# A minibinder for a bacterial SHOCT domain-containing protein

The target, a bacterial SHOCT domain-containing protein: MGKSLMGNNKPSPKHDPKTGYPGASKSNIPDIETGQELLEDSYGSSKVKQRYVWYRGRLVEFQPGNDGTWHDYTVDGNEVPIDVLRQMRDDGIITNSEYQKLKKGKK

The starting binder, 73 residues long: MEKDLEEAERRFRRRMRRLRLRFGDDPKKEAAFREIERKLYALFLRFLAEGKEDADEEIARIPQEFMDELLSQ

This is the structural model for those sequences.
């Protein structure tokens, strides 16, 4: 949980993905409702503040802003933390074969 | 215990939502998604009869069972 409540790169004032998607997608998310749905279904990590979700064949990273909002970017599998990829595999969102390929930045 | 079954159902519904979001609006995949939902209902009936722990694992496996179909398109 944060060490200092002040002066870090960590989200403040907000950490809850239940709110905060403002639109203006960089991942071709068509509207605020869809982006908020994706944010709510995204996976968190014990190692980083970003959250990750699959959308229409793309991996999307949500970056928390200091204003309590979330901004999205498309990423490759090797940019996703390994604990997130494992959650996706364990949930059946990707196969074990896909997990191995994504770890390596596969084609 | 009824709480645990409701949580398993919510987890499964969330997984199905995540799969639909991943693969998008491809109508060729709708039959696979309907089949997995039908199997979920059958598993709820068995869960009531046999116990939560076995059904919970099978609920977790259903998306994996359909992944070959989803990826082969």

The site mixes acidic target residues (D41, D91, E98) with nonpolar and aromatic ones (L38, Y43, W54, I93). Binder helix 1 meets the acids with R15, R17, R18 and R22, and D25 in the following loop pairs with target R56. Binder helix 3 rests against target T95 and E98. Below, any residue not labelled as the target's belongs to the binder.

The structures here are computed, so every effect on binding is a prediction rather than a measurement.

## Helix 3 and the arginines of helix 1

The first design makes the replacement D68→E and is predicted to bind better, becoming the current lead. This helix 3 position keeps its charge and gains a little reach. Neither side chain holds a lasting contact with the target, so the contacts do not explain the gain.

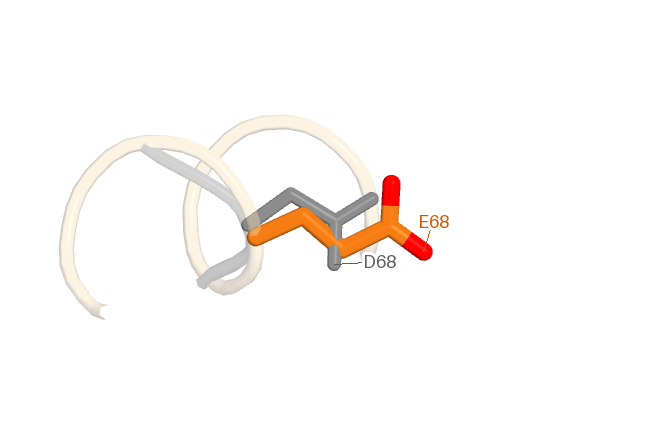
D68→E, with no target residue near enough to draw; close-ups show old side chains in gray, new ones in orange and target residues in blue. Only one of the repeated predictions is pictured each time, with dashes for its possible hydrogen bonds; the description keeps to bonds found in a majority of the models.

With R18→T and L71→V, predicted binding is far weaker, and both are dropped. In the current lead, R18 forms a salt bridge with target D91, hydrogen-bonds to target Y43 and the backbone of target D41, and lies against target I93. L71 touches target E98. The variant cannot be placed reliably on the target; the shorter side chains may fail to reach these partners.

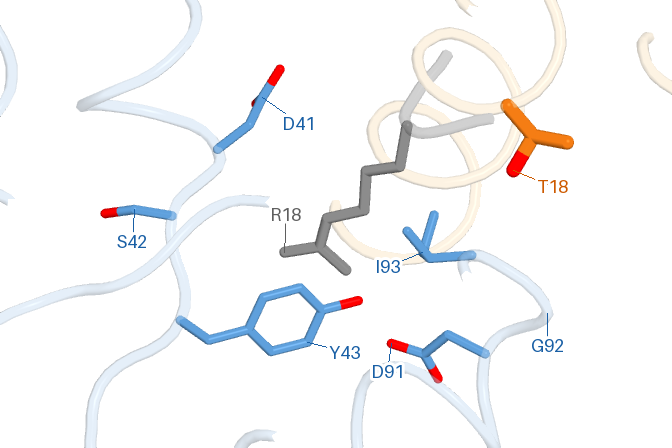
R18→T beside target D41, Y43, D91 and I93.

Combining R18→M with R22→K is strongly disfavored by the calculation, so the current lead stands. R22 lies against target W54, pairs with target E98 and hydrogen-bonds to the backbone of target I93. Lysine keeps the charge with less hydrogen-bonding capacity, while methionine removes the charge at 18. No dependable binding geometry emerges, and either change could be responsible.

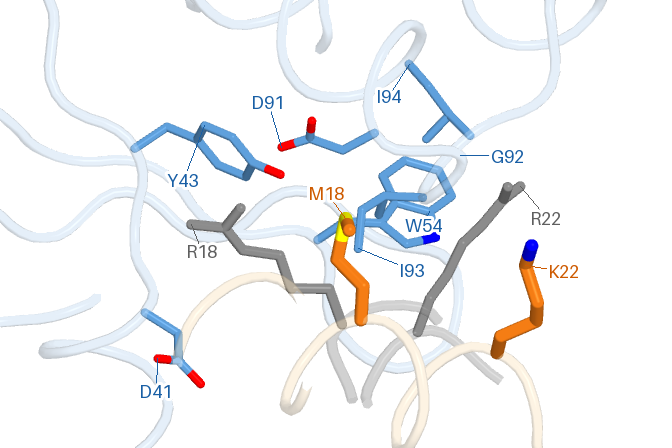
R18→M and R22→K among target D41, Y43, W54, D91 and I93.

The design carrying R18→M and D25→S is predicted to bind much worse and is set aside. It removes the charges that pair with target D91 and R56, and its placement is again uncertain. Position 18 is common to these three setbacks, but it never changes alone, so they do not establish that arginine is required.

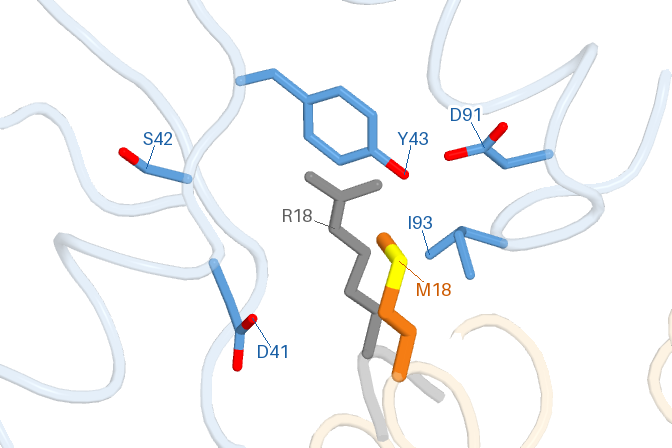
R18→M, overlaid on the earlier design's pose, with target D41, S42, Y43, D91 and I93.

## Around target D41 and I93

Next come L21→Y, P63→I and M67→L, and predicted binding is improved. On helix 1, Y21 keeps leucine's contacts with target L38 and D41 and adds a hydrogen bond to the latter. On helix 3, I63 reaches target G92, where proline had no stable contact. L67 covers target I93 and I94 as well as target T95, methionine's partner. Both the hydroxyl and the broader packing may help, though their shares cannot be separated. All three replacements carry forward.

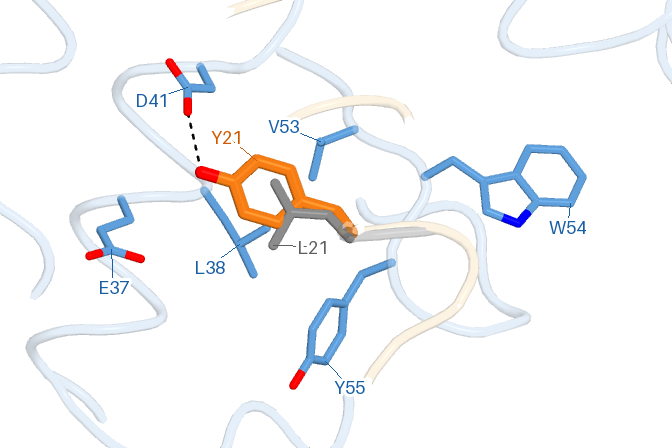
L21→Y near target E37, L38, D41 and Y55.

Together, R14→Y and Y21→F are predicted to destabilize the complex greatly, and neither is kept. R14, on helix 1, has a salt bridge with target D41, which Y14 only grazes. F21 preserves the ring's packing but lacks the hydroxyl that bonds to that same aspartate. Taking both polar partners from one carboxylate is a plausible cause, and the bridge from D25 to target R56 also disappears.

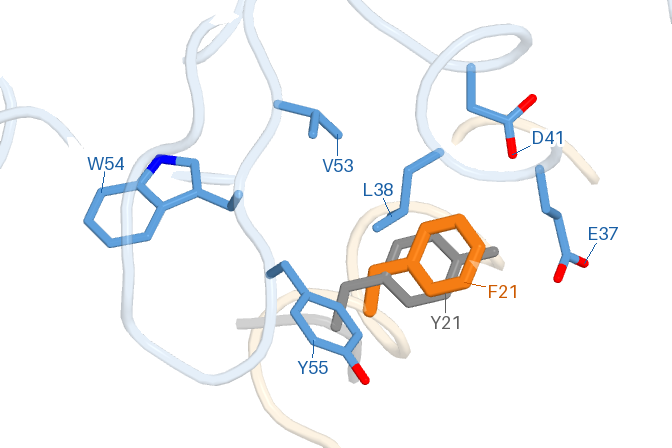
Y21→F alongside target E37, L38, D41 and W54.

The pair R18→L and A55→V is favored by the calculation and joins the current lead. L18 gives up arginine's polar bonds and nestles against target D41, Y43 and I93. R14, a helical turn away, takes those bonds over: it leaves its bridge with target D41 to bind the backbone of target D41 and S42 and pair with target D91. The spot seems to suit leucine when a neighbour satisfies the surrounding polar groups, although the methionine designs warn that nonpolar character alone is no guarantee. V55, on helix 3, makes no lasting target contact, but an indirect contribution remains possible.

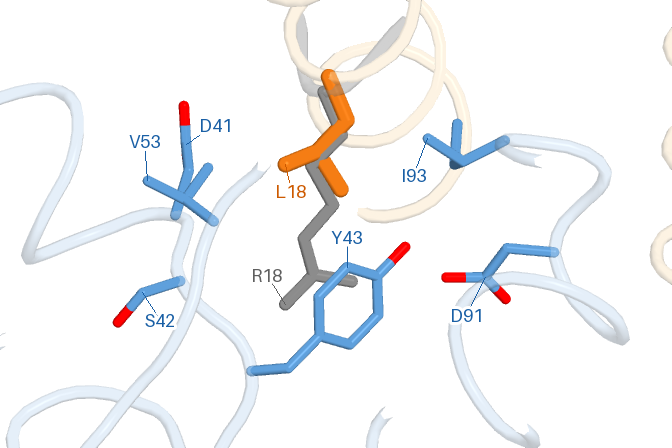
R18→L amid target D41, S42, Y43, D91 and I93.

## The scaffold behind the interface

After D26→N and K52→R, predicted binding is essentially unchanged, and the current lead stays. One replacement removes a negative charge and the other preserves a positive one. Both sit in loops that do not engage the target before or after.

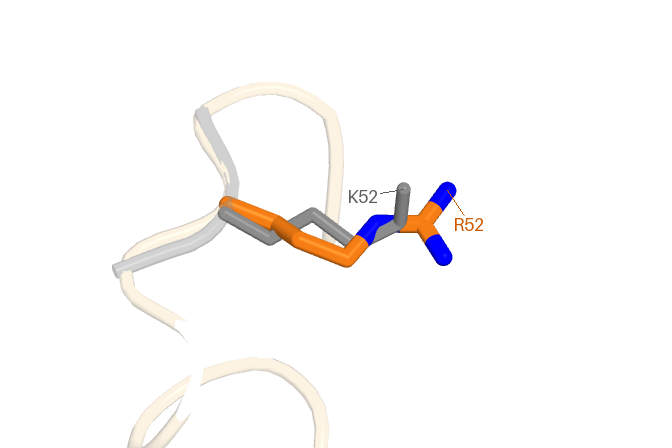
K52→R, with no target residue close enough to show.

F33→A is predicted to bind about as well as the current lead and is not adopted. It removes a large ring from helix 2, away from the target. Elsewhere, R15 gains a salt bridge with target D91 while R22 loses contacts with target R56 and I93, shifts that may offset each other.

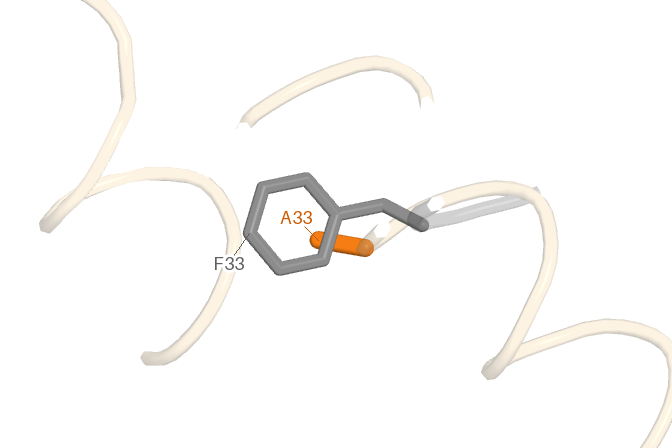
F33→A, with no target residue in drawing range.

The calculation is roughly indifferent to F23→L with L43→K, so neither carries forward. These positions, on helices 1 and 2, have no persistent target partner in either form. Again R15 gains a bridge to target D91 as R22 loses some of its contacts.

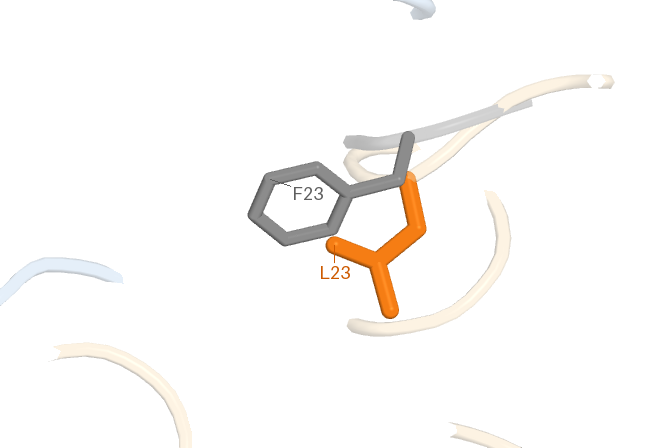
F23→L, with no target residue nearby to display.

On its own, L5→F leaves predicted binding about the same and is not retained. Both side chains lie off the interface, early in helix 1. L71 loses its contact with target E98 at no evident cost.

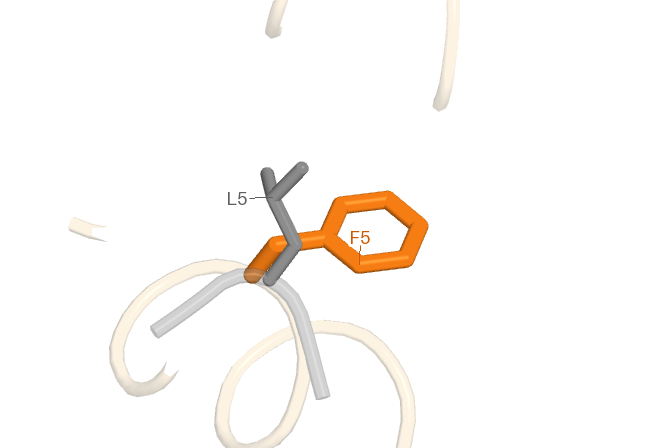
L5→F, too far from the target for its residues to appear.

## The contact faces of helices 1 and 3

R17→V and L19→V reduce predicted binding, and the current lead is kept. V17 merely brushes target D41, with which arginine forms a salt bridge, and Y21 loses its hold on that aspartate too. Position 19 only skims target I93 with either side chain. Lost bonding around target D41 is the likelier explanation, though valine is also a poor helix former.

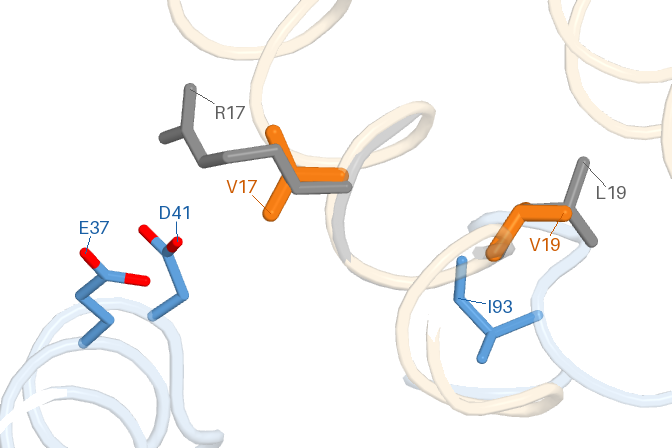
R17→V and L19→V with target E37, D41 and I93.

A design with R10→Q and E68→M is neither favored nor disfavored by the calculation and goes no further. Position 10, on helix 1, has no regular target partner. E68 by now rests on target T95, and methionine makes only glancing contact there, suggesting that this packing matters little.

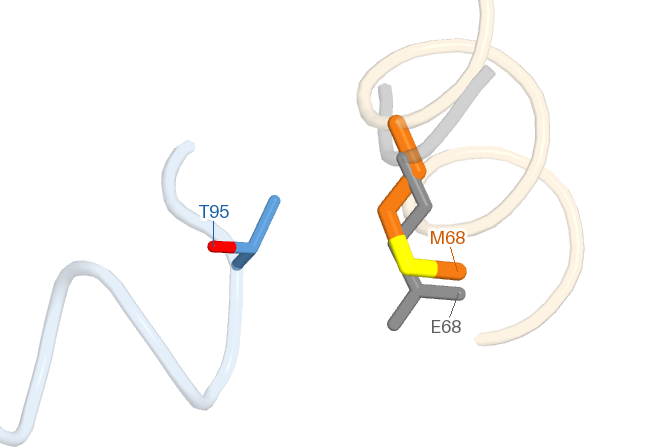
E68→M next to target T95.

With Y21→L and D25→N, predicted binding stays roughly level, so the current lead remains. L21 loses tyrosine's hydrogen bonds to target E37 and D41 but keeps the backbone bond to target R56 and fits against target E37, L38 and Y55. N25 gives up the salt bridge with target R56. The new packing may compensate; at least in this combination, those polar side chains appear dispensable.

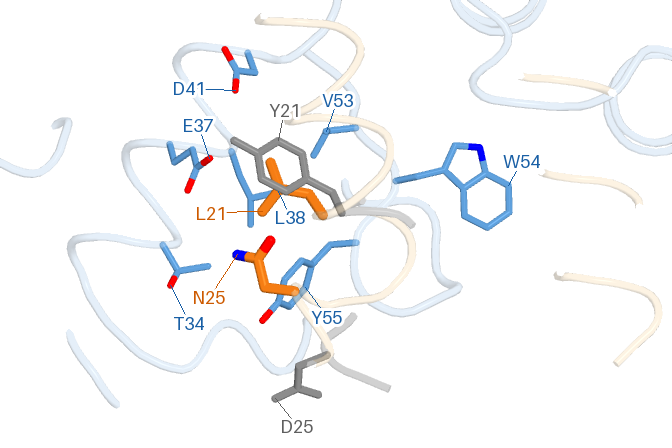
Y21→L and D25→N near target E37, L38, D41 and Y55.

The combination L19→I, Y21→D and R22→K is predicted to bind worse and is discarded. I19 sits more firmly on target I93, and K22 retains the bridge to target E98. D21, however, leaves target E37, L38 and D41 for target W54 and Y55. A short, negative side chain probably suits that acidic stretch poorly, although the other replacements may share the blame.

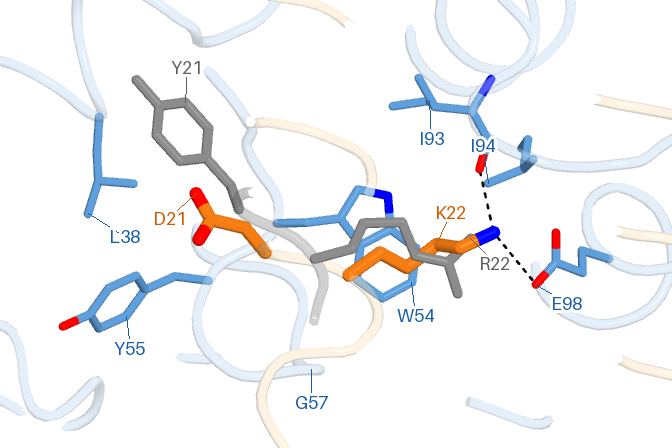
R22→K and Y21→D among target L38, W54, Y55, I93 and E98.

Making R15→L and L18→R gives much weaker predicted binding, and both are rejected. R18 reclaims its bonds to target D91 and the backbone of target D41 and S42, while R14 returns to the side chain of target D41. L15 still touches target D91 but offers that acid no positive charge. Losing this charge, the leucine at 18, or both may matter; the contacts do not fully explain so large a drop.

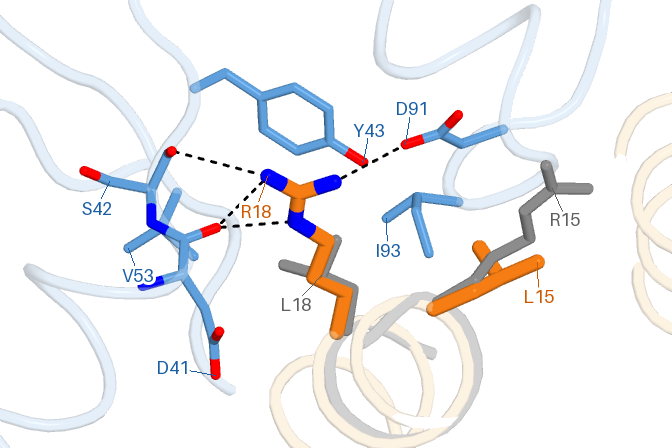
L18→R and R15→L beside target D41, S42, Y43, D91 and I93.

Pairing L5→F with L67→I is predicted to stabilize the complex, and both enter the current lead. F5 remains off the interface, while I67 keeps contact with target I93 and T95 but loses target I94. Because L5→F alone makes little difference, the gain probably comes from I67 or from the combination. The contacts offer no clear reason for it.

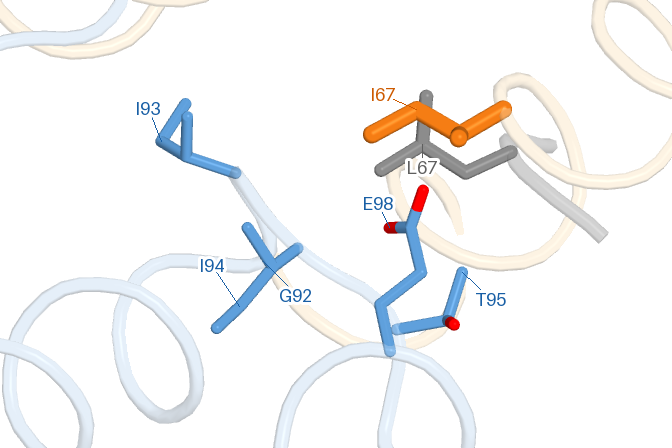
L67→I near target G92, I93, I94, T95 and E98.

## The interface as a whole

This last design is the best overall and is predicted to bind far better than the start, with a confidently modelled interface. It carries L5→F, R18→L, L21→Y, A55→V, P63→I, M67→I and D68→E.

Its sequence: MEKDFEEAERRFRRRMRLLRYRFGDDPKKEAAFREIERKLYALFLRFLAEGKEDVDEEIARIIQEFIEELLSQ

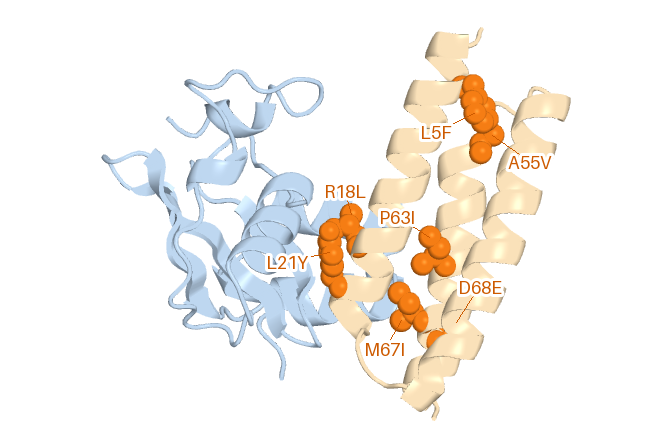
The final complex, with the target pale blue, the binder pale orange and side chains that differ from the start as orange spheres.

The predictions favor a helix 1 that meets the target's acids with arginines: R14 and R15 at target D91, R17 at target D41 and R22 at target E98. Between them, they favor leucine at 18 against target Y43 and I93, with R14 supplying the nearby polar bonds. Position 21 suits a bulky side chain against target L38, either tyrosine or, in one combination, leucine. On helix 3, the favored design sets isoleucines at 63 and 67 against target G92, I93 and T95.

The calculations disfavor designs that strip positive charge from 14, 15 or 17, or put an acid at 21. Threonine or methionine at 18 and lysine at 22 also appear only in disfavored designs. Most of these preferences are inferred from combined replacements, so they are firmer as a pattern than for any single residue.